Refining a Nanobody Against a Gls24 Homolog, Round by Round

The target is a homolog of the stress response regulator Gls24 from Levilactobacillus, and the stretch used here may be one domain of the full protein. No bench experiment stands behind what follows: the structures and the effects on binding are all computed.

Target sequence: MLFDDAVLEKIAGKAAMNVPGVLALQGNLIENLSDRLTDGEQPQIGVSVDANQERQTVALELTALLAYGKRAEAIFDQLVDQITRDVKTMTGFQITQIKLRVKDLLTKEEWAQAEAKRAGKKPKKES

The binder is a nanobody of 114 residues, numbered straight along the chain shown rather than by an antibody scheme.

Starting binder: QVQLVESGGGLVQAEGSLRLSCLVSGDTPNIIYMGWYRQAPGKQREFVARILSDGTTSYADSVRGRFTISKDNSKKTLYLQMGSLQPEDTAVYYCRLSNSDSYWGQGTQVTVSS

Folding the sequences together gives this model.
Amino acid sequence: MLFDDAVLEKIAGKAAMNVPGVLALQGNLIENLSDRLTDGEQPQIGVSVDANQERQTVALELTALLAYGKRAEAIFDQLVDQITRDVKTMTGFQITQIKLRVKDLLTKEEWAQAEAKRAGKKPKKES
Amino acid sequence: QVQLVESGGGLVQAEGSLRLSCLVSGDTPNIIYMGWYRQAPGKQREFVARILSDGTTSYADSVRGRFTISKDNSKKTLYLQMGSLQPEDTAVYYCRLSNSDSYWGQGTQVTVSS
Repeated sequence: MLFDDAVLEKIAGKAAMNVPGVLALQGNLIENLSDRLTDGEQPQIGVSVDANQERQTVALELTALLAYGKRAEAIFDQLVDQITRDVKTMTGFQITQIKLRVKDLLTKEEWAQAEAKRAGKKPKKES
Repeated sequence: QVQLVESGGGLVQAEGSLRLSCLVSGDTPNIIYMGWYRQAPGKQREFVARILSDGTTSYADSVRGRFTISKDNSKKTLYLQMGSLQPEDTAVYYCRLSNSDSYWGQGTQVTVSS
């Protein structure tokens, strides 16, 4: 049975979002935080896979925004455990490599502001 | 069956050095990473150091610059070179191997006297 890269990316991405301390994968919030546009490329999902259908193996790179104050190393351990479990359970594929690119660490306040911009709300200065 | 056996622990004076070893036996395809963790009495187990399959390393802030993780693939052995040891480094040190499954060793005691 063959699984398209997009299926593997979706499973890994949803698994990553279940890990406490992962706020977002890159491409979900980059425009809100950096006010940048990416032309002709597709880095917006924040999960990149390199799959071998014959061997049923996959290598992954994730790009994520993490919560400030959480231990990034503990988040990484949980990411590996969750992603390998879900990919193996749903597809039978084995993970050969996981890399985590930490794009930023956001405080609770920074994350709230990013969410407000994504929702189209106008932040107000308040005293 | 995959087994991890730590060795090289012991009693050492503050500012001393130790080298921990973790011998891997069994078939270990598709290693994602190997690492060292430690648990002091009454505390939760904490991350110390990690080495990815491509050789990329990471360290806890408390050990950065003092500890060095390395591996020798031909000997199937993971190392932790620990320098400038302090009493706060006293703990049981565990080796971990992660592929599609997660494996732990039984641990080796490191005691740093002042």

In the starting model, the nanobody sits over a helix of the target and the strand and loop beside it. The target's helix offers greasy F76 and V80 among the acids E73, D77 and D81. The neighbouring loop and strand add I95, T96, I98 and the positively charged K99. From the binder's CDR1, I32 nestles among V80, I95 and I98, Y33 covers F76 and V80 and hydrogen-bonds to D77, and N30 touches T96. From CDR2, R50 pairs with D77 and hydrogen-bonds to the backbone of E73, L52 meets F76, and D54 pairs with K99. In CDR3, R96 forms salt bridges with D77 and D81, and D101 with K88. Framework residues Y37 and F47 reach D77 and E73. This design is the first template; each round changes one or two residues of the current template.

The first round makes the swap N30L in CDR1. For the binder carrying N30L, association with the target is predicted to be strongly disfavored relative to the template, which stays in place. N30 rests against the target's T96; with L30 the model finds no placement it trusts, so no new contacts can be read. A likely reason is that leucine gives up asparagine's polarity beside a polar threonine.

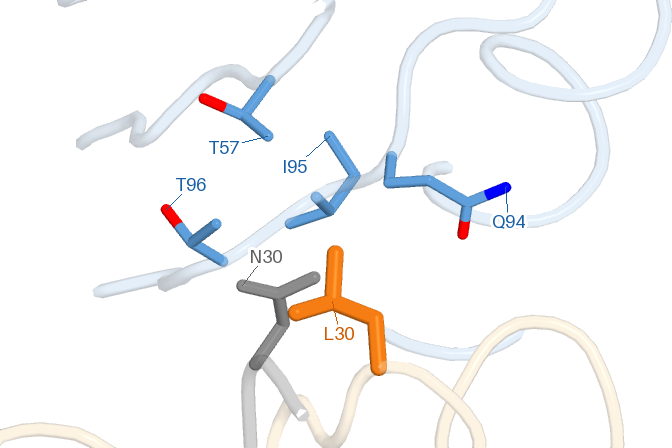
Close-up of N30L, with the old side chain in gray, the new one in orange and the target's T57, Q94, I95 and T96 in blue. The close-ups each come from a single predicted structure, whose polar contacts are dashed; the description keeps to bonds found in a majority of the models.

The next round tries N99Y in CDR3. Given N99Y, the model expects binding that is greatly diminished, and the template is kept. N99 only grazes the target's T84, and the tyrosine version has no dependable pose. Perhaps the much larger ring is hard to accommodate here, though the contacts alone cannot show that.

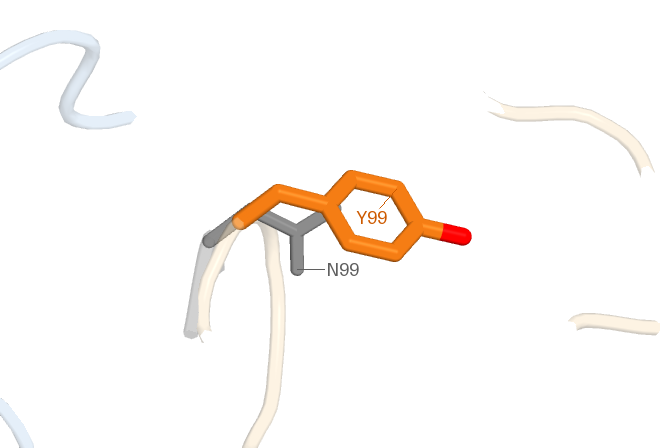
Close-up of N99Y, laid onto the earlier design's pose, with no target residue close enough to be drawn.

Now two swaps come together: I32V in CDR1 and L52H in CDR2. The double variant is predicted to grip the target far less tightly, so the template is unchanged. I32 fills a greasy spot among the target's V80, I95 and I98, while L52 lies against F76. Neither replacement can be placed with confidence. Valine is smaller and histidine more polar, so either could weaken the greasy contact; the pair does not say which matters more.

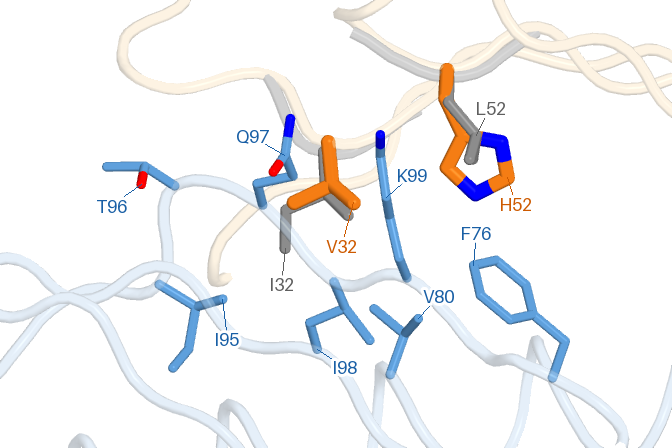
Close-up of I32V and L52H, laid onto the earlier design's pose, with the target's F76, V80, I95, T96, Q97, I98 and K99.

S100G and S102D, both in CDR3, follow. For the binder carrying them, association with the target is predicted to be much less favorable than for the template, which remains. S100 lightly touches the target's T84, Q94 and I95, and S102 has no lasting contact. The variant's pose is too uncertain to read. Glycine removes a small polar side chain and aspartate adds a charge, but the contacts do not reveal which change is to blame.

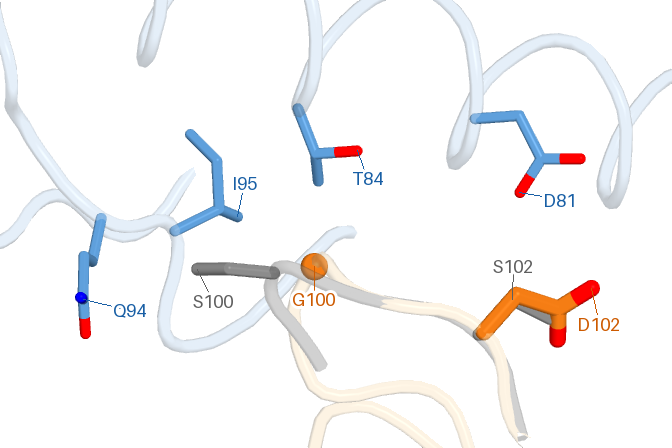
Close-up of S100G and S102D, laid onto the earlier design's pose, with the target's D81, T84, Q94 and I95.

Positions 32 and 52 return with different side chains, I32D and L52F. Given this pair, the model expects binding that is severely diminished, and the template holds. I32 is again leaving V80, I95 and I98 on the target, and L52 is leaving F76; the new arrangement cannot be resolved. A charged aspartate probably suits that greasy spot poorly. Phenylalanine stays greasy but is bulkier, and its own effect is not separated.

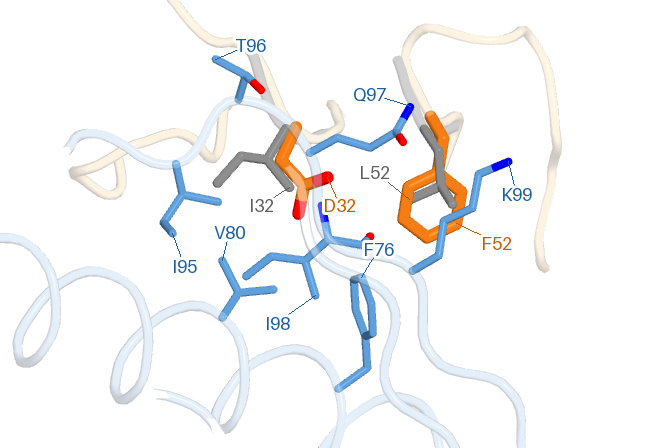
Close-up of I32D and L52F, laid onto the earlier design's pose, with the target's F76, V80, I95, T96, Q97, I98 and K99.

D54E is a subtle swap in CDR2, keeping the negative charge and lengthening the side chain. The E54 form is predicted to grip the target much less tightly, and the template stays. D54 forms a salt bridge with the target's K99, but the model cannot settle on a pose for E54. Since the charge is the same, the extra length is the likely problem.

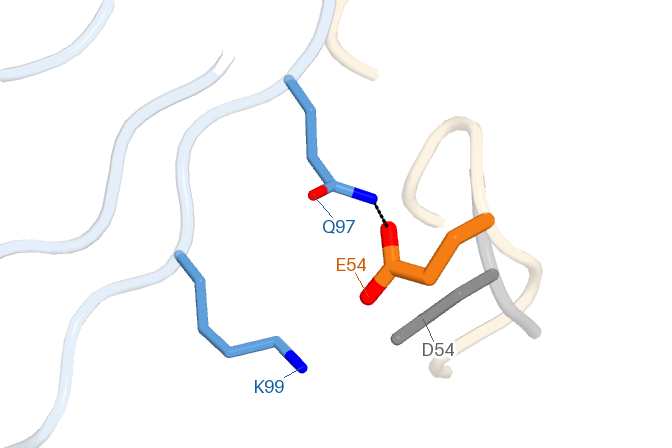
Close-up of D54E, with the target's Q97 and K99.

Two neighbours in CDR1 change next, I32V and Y33N. For the binder carrying both, association with the target is predicted to be disfavored relative to the template, which is retained. I32 touches V80, I95 and I98 on the target; Y33 covers F76 and V80 and hydrogen-bonds to D77. No reliable pose emerges for the variant. Losing an aromatic ring at 33 and some greasy bulk at 32 may both contribute.

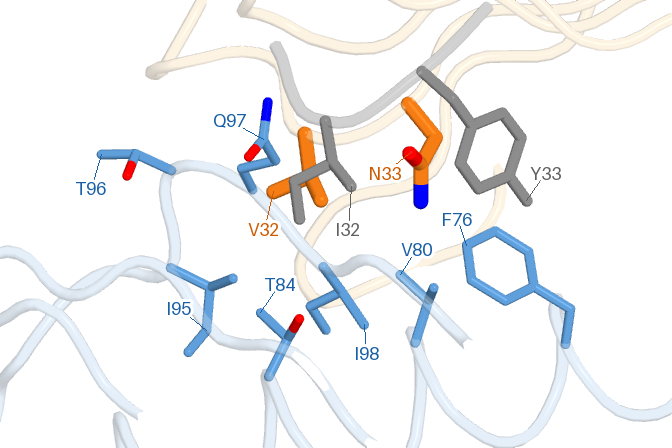
Close-up of I32V and Y33N, with the target's F76, V80, T84, I95, T96, Q97 and I98.

The following round joins Y33F in CDR1 with T56D in CDR2. Given these swaps, the model expects improved binding, and the variant becomes the new template. F33 keeps the contact with the target's F76 and V80 but loses the hydrogen bond to D77. T56 had no steady partner, whereas D56 forms a salt bridge with K99. The new charge pairing may outweigh the lost hydrogen bond, though the two swaps are not tested apart.

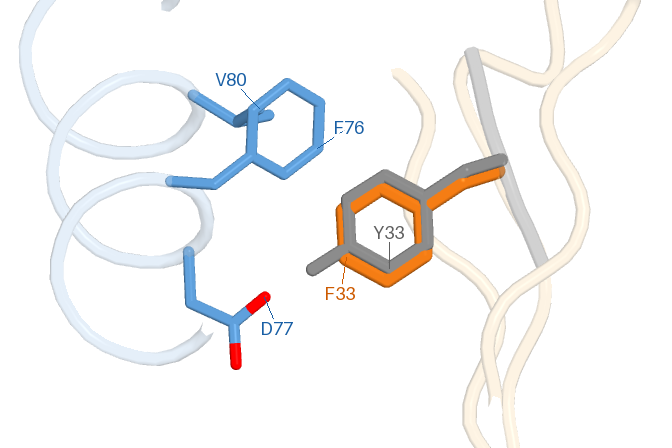
Close-up of Y33F, with the target's F76, D77 and V80.

Starting from that template, D56E and S58H both alter CDR2. The double variant is predicted to grip the target more tightly and is carried forward. E56 keeps the salt bridge with the target's K99, and H58 now lies against F76, where S58 had no steady contact. Elsewhere, the binder's D101 pairs with the target's K88. Histidine's aromatic ring plausibly suits F76, but the gain belongs to the pair.

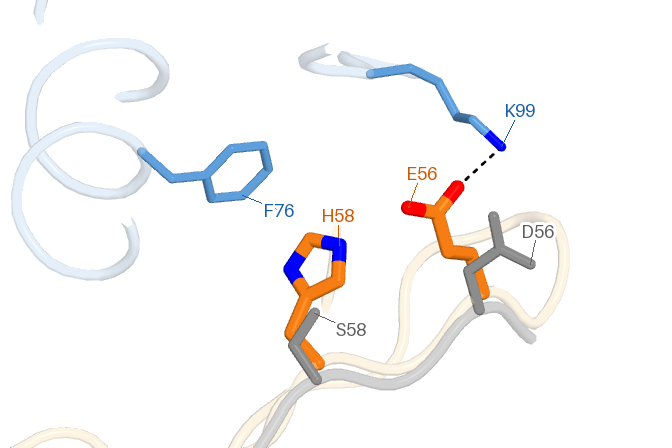
Close-up of D56E and S58H, with the target's F76 and K99.

P29G in CDR1 is now combined with S100A in CDR3. For this binder, association with the target is predicted to be disfavored relative to the template, which stays. Position 29 has no steady contact before or after. S100 sits against the target's T84 and hydrogen-bonds to Q94; A100 only skims T84, and the salt bridge from the binder's D101 to K88 disappears too. Alanine cannot replace serine's side-chain hydrogen bond, a plausible part of the loss, but the glycine swap may also play a role.

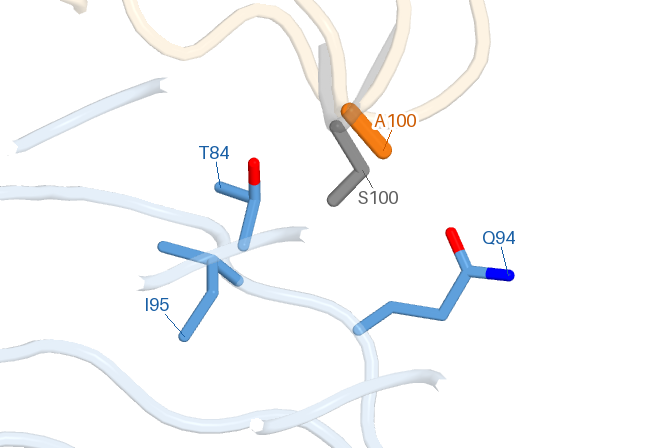
Close-up of S100A, with the target's T84, Q94 and I95.

R50Y in CDR2 is tested alone. Given R50Y, the model expects binding that is drastically diminished, so the template is kept. R50 forms a salt bridge with the target's D77, hydrogen-bonds to the backbone of E73 and rests on F76. Y50 yields no trustworthy pose. Tyrosine is aromatic but lacks arginine's positive charge, which is probably what this acidic stretch of helix needs.

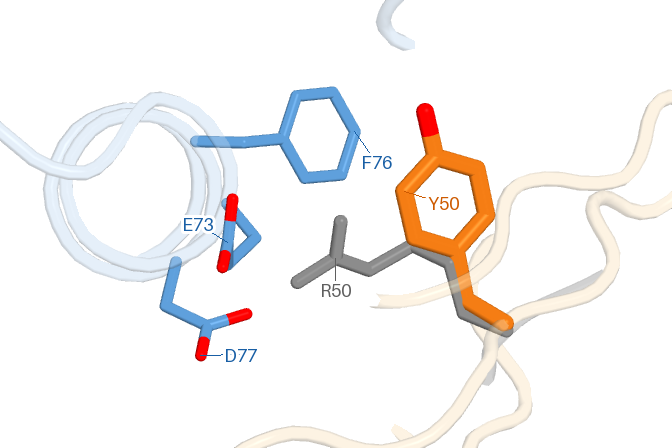
Close-up of R50Y, laid onto the earlier design's pose, with the target's E73, F76 and D77.

E56S in CDR2 and N99H in CDR3 come as a pair. The variant is predicted to grip the target far less tightly, and the template remains. S56 loses the salt bridge with the target's K99, while H99 merely brushes T84 where N99 brushed Q94. The binder's S100 and D101 also lose their links to Q94 and K88. N30 gains a hydrogen bond to Q94, and R96 gains contact with D77, but these do not rescue the prediction. Removing the negative charge opposite K99 is a likely contributor, not a proven sole cause.

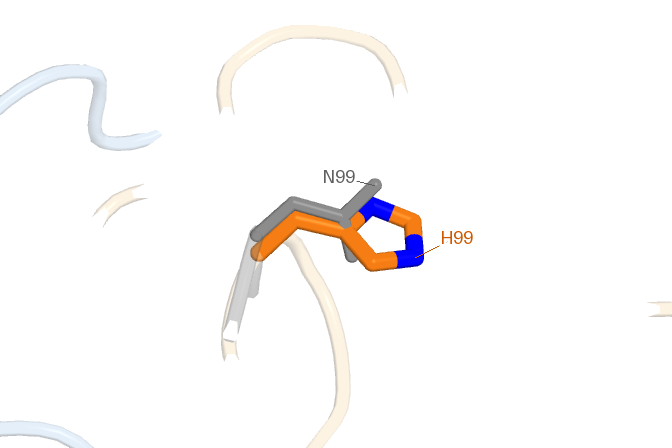
Close-up of N99H, with no target residue close enough to be drawn.

S100N, in CDR3, is a single swap. For the binder carrying it, association with the target is predicted to be favored over the template, and it becomes the new one. S100 touched T84 and hydrogen-bonded to Q94 on the target. N100 reaches T84, Q94 and I95, and its side chain hydrogen-bonds to the backbone of I95. The binder's D54 also gains closer contact with K99. Asparagine is larger than serine yet still polar, which plausibly explains the broader contact.

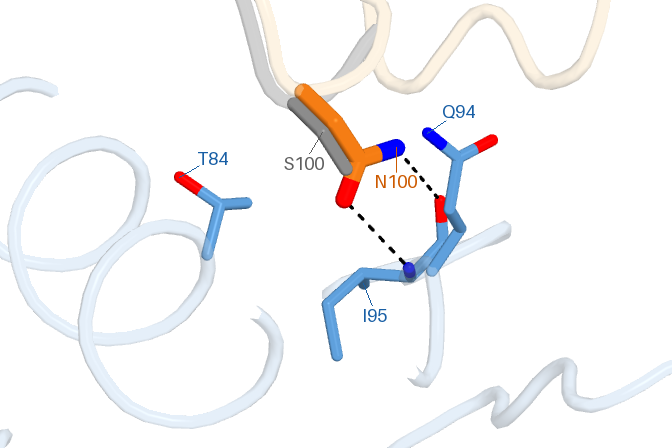
Close-up of S100N, with the target's T84, Q94 and I95.

R50M in CDR2 and N100I in CDR3 are now introduced together. Given both, the model expects binding that is greatly diminished, and the template holds. R50 supplies the salt bridge to the target's D77 and the hydrogen bond to the backbone of E73; N100 supplies the one to the backbone of I95. Methionine and isoleucine can offer neither through their side chains, a likely reason that the pose becomes unclear.

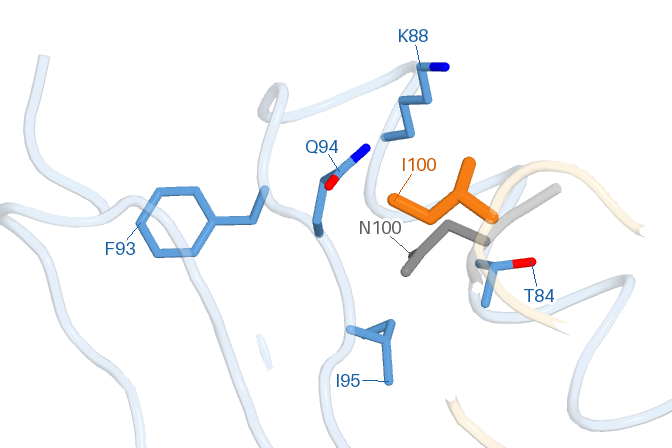
Close-up of N100I, laid onto the earlier design's pose, with the target's T84, K88, F93, Q94 and I95.

The next pair, N30D and I31R, falls in CDR1. This form is predicted to grip the target far less tightly, leaving the template in place. In the template, N30 hydrogen-bonds to the target's Q94 and touches T96, while I31 just reaches T96. The variant cannot be positioned with confidence. Two new charges among uncharged neighbours may be unwelcome, but the swaps are not separated.

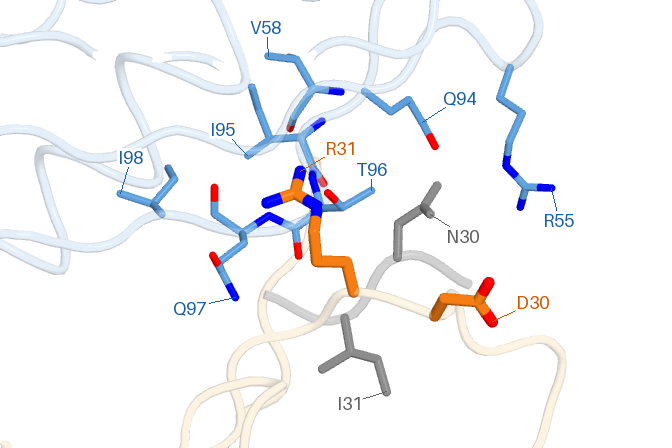
Close-up of N30D and I31R, laid onto the earlier design's pose, with the target's R55, V58, Q94, I95, T96, Q97 and I98.

I32M in CDR1 and N100V in CDR3 form another pair. For the binder carrying them, association with the target is predicted to be strongly disfavored relative to the template, which stands. I32 meets V80, I95 and I98 on the target, and N100 hydrogen-bonds to the backbone of I95. Neither set of contacts can be confirmed in the variant. Valine's side chain cannot form that hydrogen bond, and methionine's different shape may fit less well.

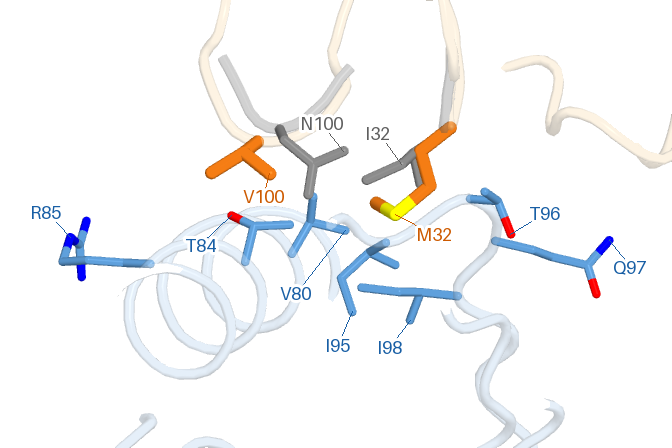
Close-up of I32M and N100V, laid onto the earlier design's pose, with the target's V80, T84, R85, I95, T96, Q97 and I98.

With the rounds complete, the best design is the template that S100N produced. It differs from the starting binder by Y33F, T56E, S58H and S100N, and is predicted to bind far better, with a confidently modelled interface.

Final binder: QVQLVESGGGLVQAEGSLRLSCLVSGDTPNIIFMGWYRQAPGKQREFVARILSDGETHYADSVRGRFTISKDNSKKTLYLQMGSLQPEDTAVYYCRLSNNDSYWGQGTQVTVSS

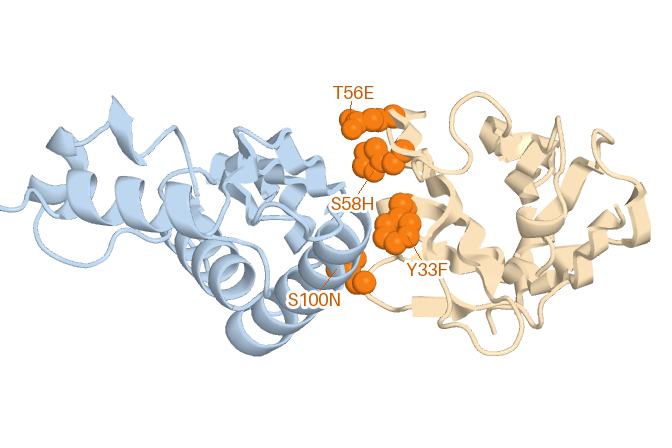
The whole final complex, with the target in pale blue, the binder in pale orange and the side chains that differ from the start as orange spheres.

The predictions favor a binder that matches each part of this surface. Against the target's acidic helix, R50 looks essential: losing its positive charge to tyrosine alone is heavily disfavored, and methionine fares no better in a pair. R96 faces D77 and D81 in the same spirit, although it is never varied. Around the greasy F76 and V80, the model favors an aromatic residue at 33, isoleucine at 32 and leucine at 52. Valine, methionine and aspartate at 32 all appear in disfavored variants, but always with a second swap, as do both changes at 52. Histidine at 58 adds contact with F76, though its benefit is not isolated.

Near K99, negative charge is favored, with attention to length: aspartate at 54 cannot simply become glutamate, while 56 accommodates either acid. By the loop from Q94 to T96, polar side chains fit best, with asparagine at 30 and especially at 100, where the gain over serine is seen alone. Glycine, alanine, isoleucine and valine at 100 all occur in disfavored pairs. Position 99 is best left as asparagine, since tyrosine alone is strongly disfavored. Above all, the predictions advise against giving up the charge pairs with D77 and K99, placing charge in the greasy spot around I32, or adding bulk at 99.